Fitting a nanobody to the charged surface of an EVE domain

The site considered here, on an EVE domain-containing protein from Vibrio breoganii, poses a problem of mixed chemistry. A helical stretch places two arginines and a lysine around an aspartate, while nearby loops and strands offer asparagines, valines and backbone carbonyls. A binder that covers these groups must compensate for the water it displaces. All structures and outcomes are computed rather than measured, with each effect inferred by comparing predicted interfaces.

The target sequence is MPQFIDYVVNTNNFHRPQDEIDMVENKMFGAFCENSRKIDRINGGDTVFLYKKGKGIIAYGQATGIVEVKDRIRPENEELVVNGSHYQKFSKFTQLSNPLTPSQIKQVLGRYVAFNQTIFRLRSNEGEKIISFLEQGN

The starting nanobody is QVQLQESGGGLVQPGGSLRLSCAASGDISRYVQLGWYRQSPGKQRELVATILNDGRTIHVYSVKGRFTISRENAKNAWYLQMNSLKPEDTGVYYCHAEDEDDNESWGQGTQVTVSS

Backbone model:
Amino acid sequence: MPQFIDYVVNTNNFHRPQDEIDMVENKMFGAFCENSRKIDRINGGDTVFLYKKGKGIIAYGQATGIVEVKDRIRPENEELVVNGSHYQKFSKFTQLSNPLTPSQIKQVLGRYVAFNQTIFRLRSNEGEKIISFLEQGN
Amino acid sequence: QVQLQESGGGLVQPGGSLRLSCAASGDISRYVQLGWYRQSPGKQRELVATILNDGRTIHVYSVKGRFTISRENAKNAWYLQMNSLKPEDTGVYYCHAEDEDDNESWGQGTQVTVSS
């Protein structure tokens, strides 16, 4: 059986504040343009953490593995990118009352995590550690 | 470096069918994503369909129900079955592959022309 992977998806790397609002309100995660194909790789049952640059993890859940594709208007120049938006719904979704900060994440994982990529993988069992911490401190 | 070669393009009437093939020079089981893109004159290359290594497929809205992506790992190949073709489907079709390290390979393209 394939091992489930834990991902971090940034909500505010695309210069459009509405992207984060859409992700949280519609319980979805996405990426755009050059990064859109990375959404496709996330399998059903994988864990996804929504990260807000400047704040921390704001939500998490499990991916459906079902990819929806639609057009994207680049916010920086209004260019139409046909099929430039890829997203999935969460099958389970938890929104945090307070963001889990980068310093708290470092304490939980015992290492520094760079949150500068739009989408990246955590190491084995790191998502589990974060979720266990959040569930104990809810 | 794996090389990709498309075949199966051509001229076809509206409503007709074509089957595109992408042949790879190496083992395609190493790729996490295989796909087909198309480009019309004066436009950017756009996604048509993707097949993932777990078997999931993605078809963009404009081709859903008409096009089907598939793969044959044993032949190091993947395909695009194109049915109910429309003039809007005219363009150069490129096969694409991407591994887990984000290394991409592209074919050189095959022309599809849908015209009465």
């Amino acid at each position: 059986m394939p091992q489930f992977i834990d991902y971090v998806v940034n909500t505010n790397n695309f210069h459009r504040p509405q992207d984060e609002i859409d992700m949280v309100e519609n319980k979805m995660f996405g990426a755009f343009c050059e990064n859109s194909r990375k959404i496709d790789r996330i399998n059903g049952g994988d864990t996804v953490f929504l990260y807000k640059k400047g704040k921390g993890i704001i939500a998490y859940g499990q991916a459906t593995g079902i990819v929806e594709v639609k057009d994207r208007i680049r916010p920086e120049n209004e260019e139409l990118v046909v099929n430039g938006s890829h997203y999935q719904k969460f099958s389970k979704f938890t929104q945090l009352s307070n963001p889990l900060t980068p310093s708290q994440i470092k304490q939980v994982l015992g290492r520094y995590v760079a949150f500068n990529q739009t989408i990246f993988r955590l190491r084995s069992n790191e998502g589990e550690k974060i979720i266990s911490f959040l569930e104990q401190g809810n | 470096q794996v090389q990709l070669q498309e075949s199966g393009g051509g001229l076809v009437q509206p409503g007709g069918s074509l089957r595109l093939s992408c042949a790879a020079s190496g083992d395609i089981s190493r790729y996490v994503q295989l796909g087909w893109y198309r480009q019309s004159p004066g436009k950017q290359r756009e996604l048509v369909a993707t097949i993932l290594n777990d078997g999931r497929t993605i078809h963009v809205y404009s081709v859903k129900g008409r096009f089907t992506i598939s793969r044959e790992n044993a032949k190091n190949a993947w395909y695009l079955q194109m049915n109910s073709l429309k003039p809007e489907d005219t363009g150069v079709y490129y096969c694409h592959a991407e591994d887990e390290d984000d290394n991409e390979s592209w074919g050189q393209g095959t022309q599809v022309t849908v015209s009465s």

Numbering runs sequentially along each chain and follows no antibody convention. Each variant is built on, and compared with, the baseline, meaning the best design so far.

The first variant is V32Y/T50K/R56L. In CDR1, V32 rests against target R41. In CDR2, T50 grazes target D40, and R56 hydrogen-bonds to the target's N43 and the backbone of D40 and G65. The variant is likely to bind far less avidly than the baseline. It has no reliable modelled pose. Leucine cannot replace the arginine's hydrogen bonds, although either of the enlarged side chains could also be responsible.

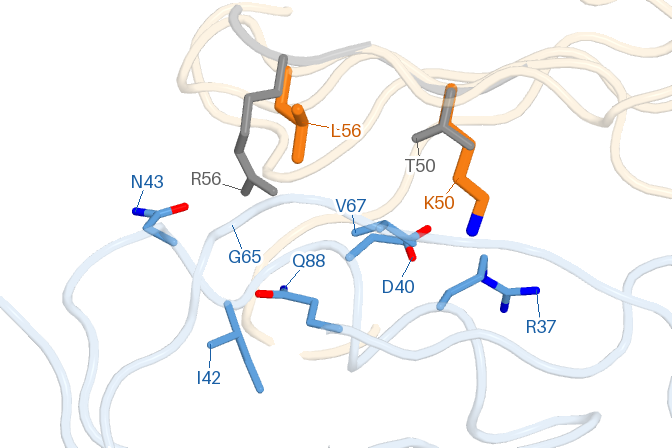
R56L and T50K are laid onto the baseline pose near target D40, N43 and G65, with old side chains gray, new ones orange and target residues blue. Here and below, any dashes link polar atoms that lie close in one sampled model; a bond that most other predictions lack is treated as absent in the text.

Next, N53R/D54N/E100D is examined. N53 in CDR2 has no persistent contact, its neighbour D54 brushes target N43, and E100 in CDR3 brushes target R41 and R121. Predicted binding is enhanced, and this variant becomes the baseline. N54 now hydrogen-bonds to target N43, while R53 and D100 make no lasting contact and binder Q33 loses a hydrogen bond to target D40. The pairing of two amides is a plausible source of the gain, but no swap is tested alone.

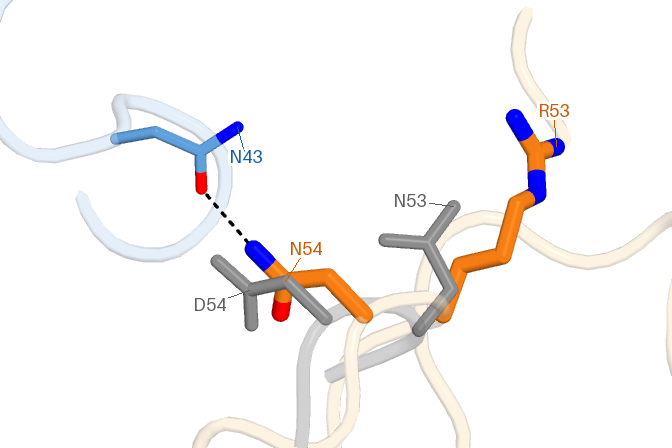
D54N and N53R are shown with target N43.

R30I alters a CDR1 residue that has no regular contact with the target. The modelled complex seems about as tightly bound, and the baseline stands. Isoleucine is equally uninvolved, suggesting that this position contributes little.

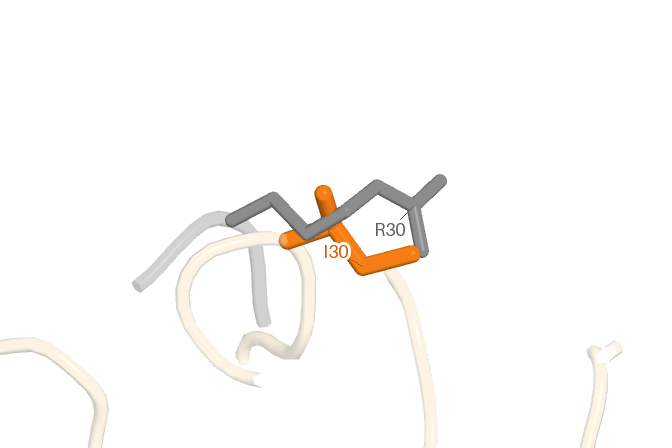
R30I is shown with no target residue close enough to draw.

T50L/R56Q replaces the threonine at the edge of target D40 and the arginine bonded to target D40, N43 and G65. This binder is predicted to bind much more weakly than the baseline. No dependable pose emerges. Glutamine can donate hydrogen bonds but lacks arginine's reach and charge, which may explain the loss, though leucine at position 50 may also crowd the interface.

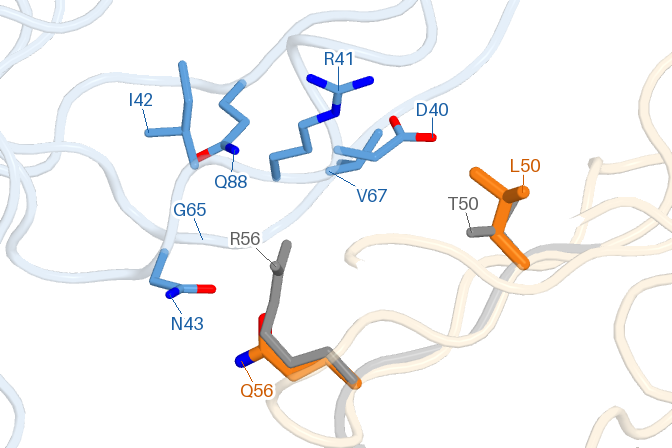
R56Q and T50L are laid onto the baseline pose near target D40, N43 and G65.

Q33Y changes a CDR1 glutamine that hydrogen-bonds to the backbone of target R37 and both bonds to and packs against target R41. Binding is expected to decrease sharply relative to the baseline. The variant cannot be placed with confidence, perhaps because a rigid aromatic ring is too large for the space beside the helix.

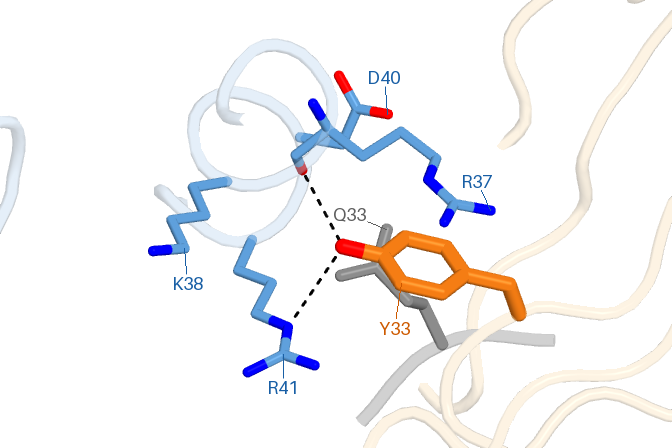
Q33Y is shown with target R37, K38, D40 and R41.

Q33L replaces the same glutamine, with its bonds to target R37 and R41. The variant's predicted binding outperforms the baseline, and the swap is carried forward. L33 lies against target R37, and binder R56 gains a hydrogen bond to the backbone of target I42. The glutamine's polar contacts thus appear dispensable. An arginine has a hydrocarbon stem as well as a charged tip, and leucine may suit that stem without the bulk of tyrosine.

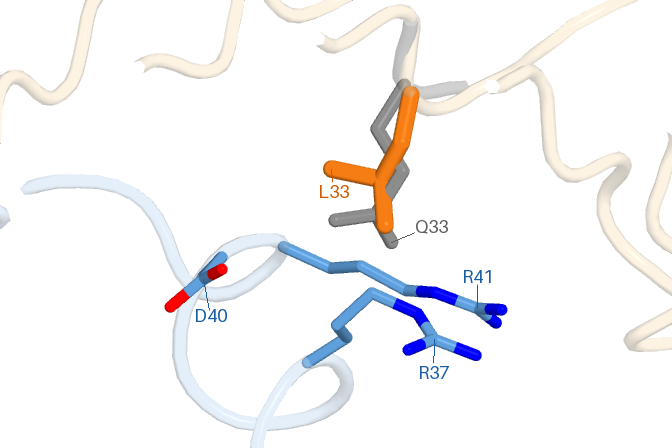
Q33L is shown with target R37, D40 and R41.

Y31F/L34G/L52M changes two CDR1 residues without stable target contacts and a CDR2 leucine that only skims target D40 and R41. The variant is likely to bind far less avidly than the baseline. M52 packs against target D40, but L33 loses its contact with target R37, and R56 its bond to target I42. F31 and G34 remain unengaged. Position 34 normally points into a nanobody's core, so glycine there may loosen the support for the binding loops.

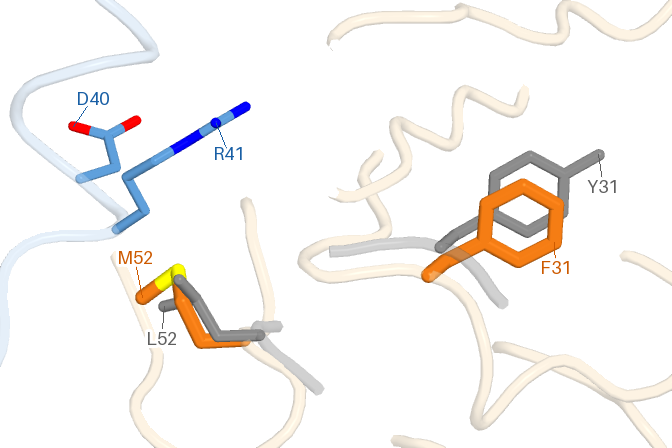
L52M and Y31F are shown with target D40 and R41.

In R30I/Y31F/L33S, only the leucine starts with a steady partner, target R37. Predicted binding is diminished, and the baseline is kept. None of the new side chains holds a contact, and R56 loses its bond to target I42, although L52 settles against target D40. Since R30I was neutral earlier, Y31F or L33S is the likelier cause. Y31F also featured in the preceding loss, but the contacts do not show why it should matter.

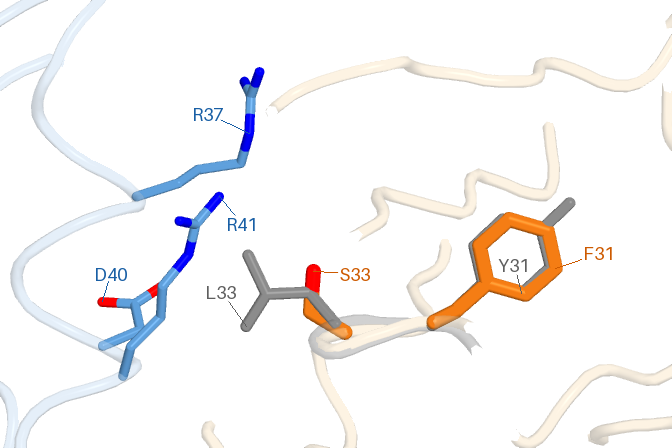
L33S and Y31F are shown with target R37, D40 and R41.

R56S/E98R alters two polar contact points. R56 bonds to target N43 and the backbone of target D40, I42 and G65, while E98 in CDR3 forms salt bridges with target R37 and R41. The complex is predicted to be much more loosely bound, and its pose is uncertain. Serine is probably too short to span the backbone sites, and R98 would bring a positive charge up to two others. Either could suffice.

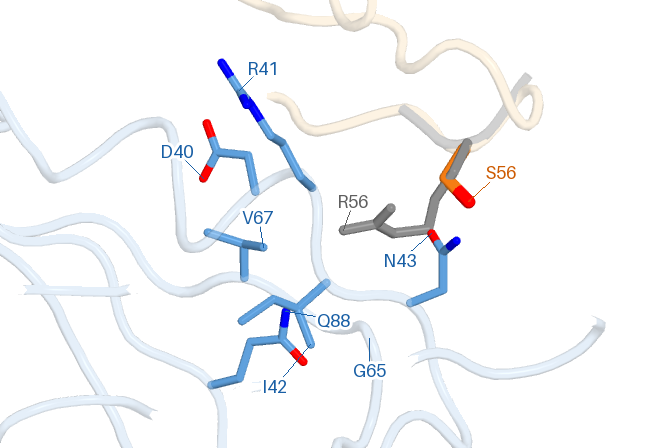
R56S is laid onto the baseline pose near target D40, I42, N43 and G65.

L33S/L52M replaces the leucine against target R37 and the leucine that skims target D40 and R41. This binder is predicted to bind more strongly and becomes the baseline. M52 packs against both target D40 and R41, while S33 has no steady partner. Elsewhere, framework L47 gains packing with target N83, and binder H96 loses packing with target R37. A flexible methionine may fit better beside a small residue at position 33. Both swaps appeared earlier in variants that fared worse, so their value seems to depend on context, and neither can be credited alone.

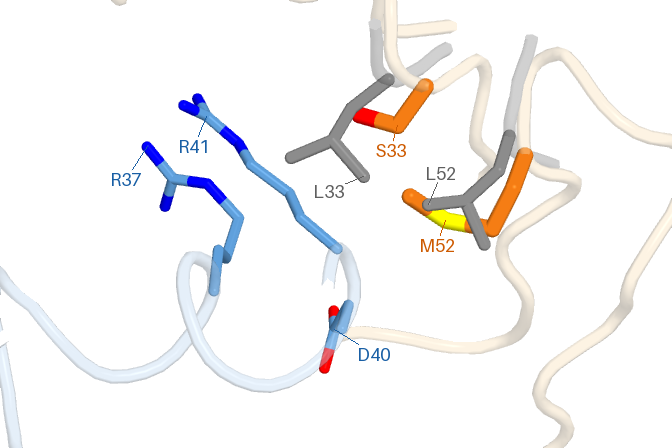
L52M and L33S are shown with target R37, D40 and R41.

I58N/E98W/E104D changes the CDR2 isoleucine lying against target D40 and V67, together with two CDR3 glutamates. E98 pairs with target R37 and R41, and E104 with target R37. Binding is expected to fall steeply relative to the baseline. No trustworthy pose is found. The variant gives up a nonpolar contact, removes one acid and shortens another, and these effects cannot be separated.

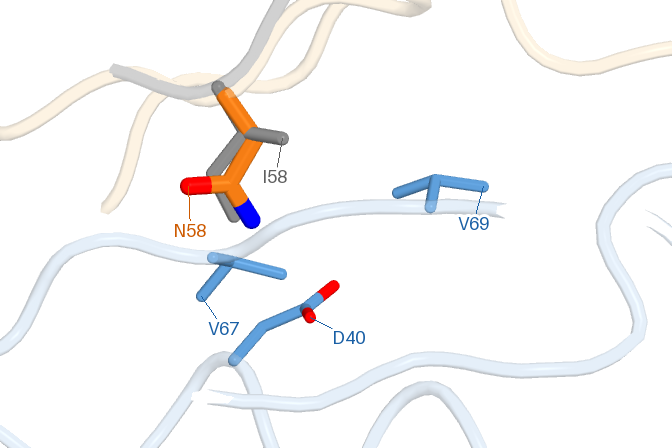
I58N is laid onto the baseline pose near target D40, V67 and V69.

I58Y changes only the isoleucine against target D40 and V67. Its predicted binding underperforms the baseline by a wide margin. The pose is again unresolved. Tyrosine offers ample nonpolar surface, so the likely difficulty is shape, with this patch preferring a compact aliphatic group.

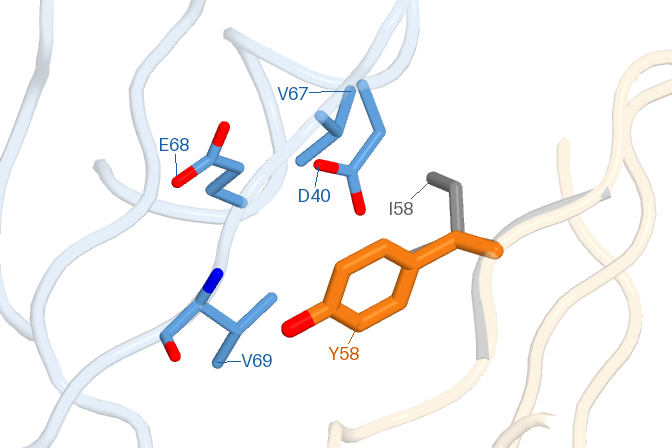
I58Y is laid onto the baseline pose near target D40, V67, E68 and V69.

V32A trims the valine that rests against target R41. The variant is likely to bind far less avidly than the baseline. Alanine scarcely reaches R41, and L47 loses its packing with target N83. A new hydrogen bond from the backbone of binder D99 to target R41 evidently does not compensate. The valine's two methyl groups may help to seat the arginine that the CDR3 acids also engage.

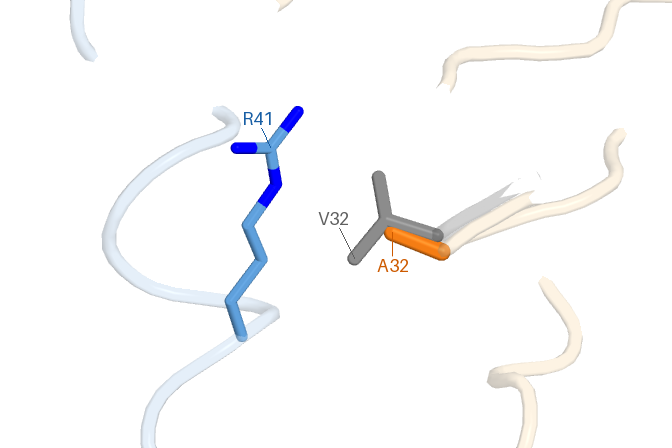
V32A is shown with target R41.

M52N places an amide where methionine covers target D40 and R41. Predicted binding is greatly diminished. N52 hydrogen-bonds to target D40, but the nanobody adopts a different pose. The original arrangement seems to need nonpolar packing here, which both leucine and methionine can supply.

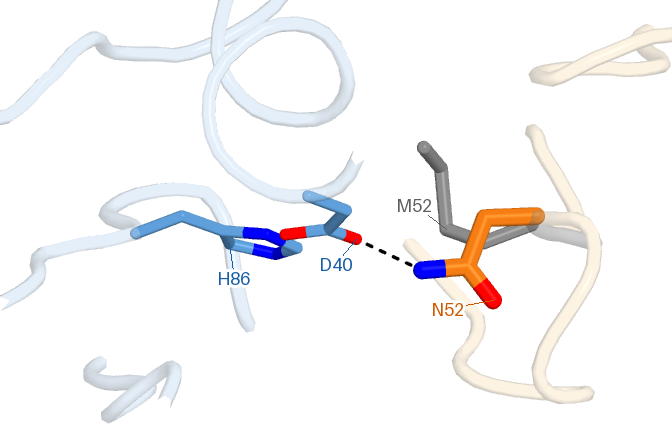
M52N is shown near target D40 and H86, with the baseline binder laid onto the new pose.

D100E restores the starting residue at a CDR3 position where aspartate just brushes target R41. The modelled complex seems about as tightly bound, so D100 stays. E100 hydrogen-bonds to target R41 through its backbone, and with no salt bridge involved, the length of this acid appears unimportant.

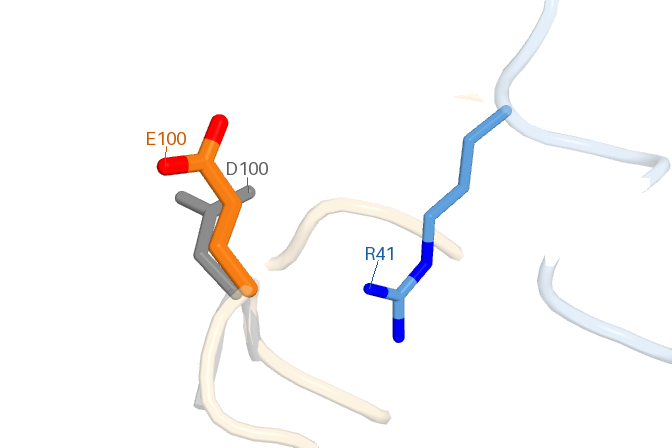
D100E is shown with target R41.

R56P/E98R/D102V replaces the arginine bonded to target D40, I42, N43 and G65, along with two acids. E98 pairs with target R37 and R41, and D102 with target K38 and R41. This binder is predicted to bind much more weakly than the baseline. It yields no convincing pose. Proline donates no hydrogen bonds, and CDR3 loses much of its negative charge, so several causes are plausible.

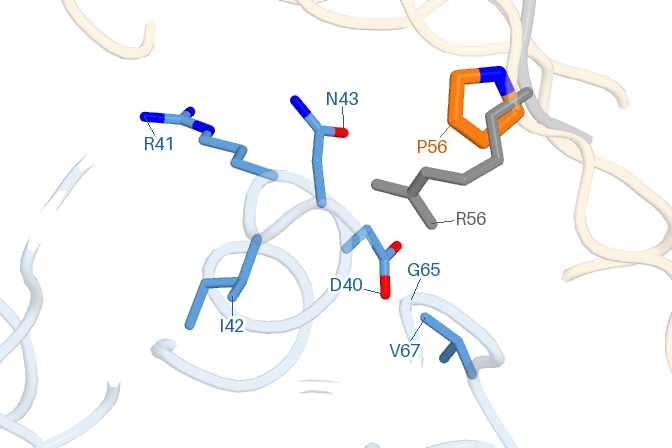
R56P is laid onto the baseline pose near target D40, I42, N43 and G65.

E98A/E104Y removes the two glutamates that pair with target R37, of which E98 also engages target R41. Binding is expected to decrease greatly relative to the baseline. A98 holds no contact, Y104 only grazes target R37, and L47 loses its packing with target N83. D102 picks up a salt bridge with R37, but one acid apparently cannot do the work of three.

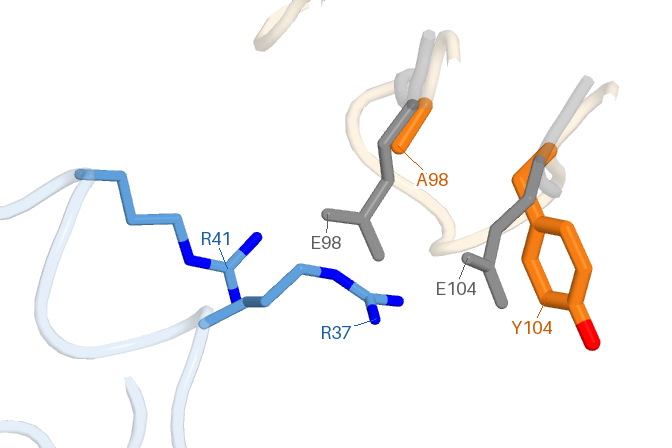
E98A and E104Y are shown with target R37 and R41.

The best design overall is therefore the baseline established by L33S/L52M, which differs from the start by Q33S/L52M/N53R/D54N/E100D. It is predicted to bind far better than the starting nanobody, through a confidently modelled interface.

Its sequence is QVQLQESGGGLVQPGGSLRLSCAASGDISRYVSLGWYRQSPGKQRELVATIMRNGRTIHVYSVKGRFTISRENAKNAWYLQMNSLKPEDTGVYYCHAEDDDDNESWGQGTQVTVSS

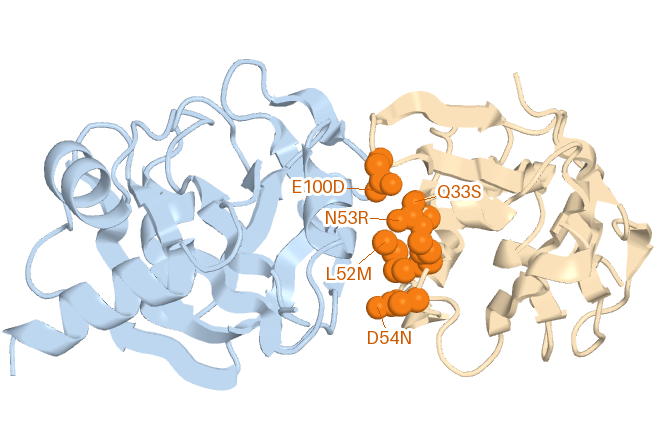
The final complex is shown with the target pale blue, the binder pale orange and the side chains that differ from the start as orange spheres.

The predictions favor a binder that meets target R37, K38 and R41 with acids at positions 98, 102 and 104. They also favor arginine at 56, reaching the target backbone at D40, I42 and G65 and sharing target N43 with an asparagine at 54. These polar residues were changed only in combinations, so their individual weights are uncertain.

Single swaps give firmer support to well-fitted nonpolar side chains: valine at 32 against target R41, methionine at 52 over target D40 and R41, and isoleucine at 58 against target D40 and V67. Position 33 accepts leucine, or serine alongside M52. Framework Q44, L47 and V60 extend the interface to target L80, V82, N83 and V69, though none was varied, while positions 30 and 100 tolerate their individual swaps. The predictions disfavor tyrosine at 33 or 58, alanine at 32, asparagine at 52, and combinations that remove R56 or strip the salt-bridging acids from CDR3.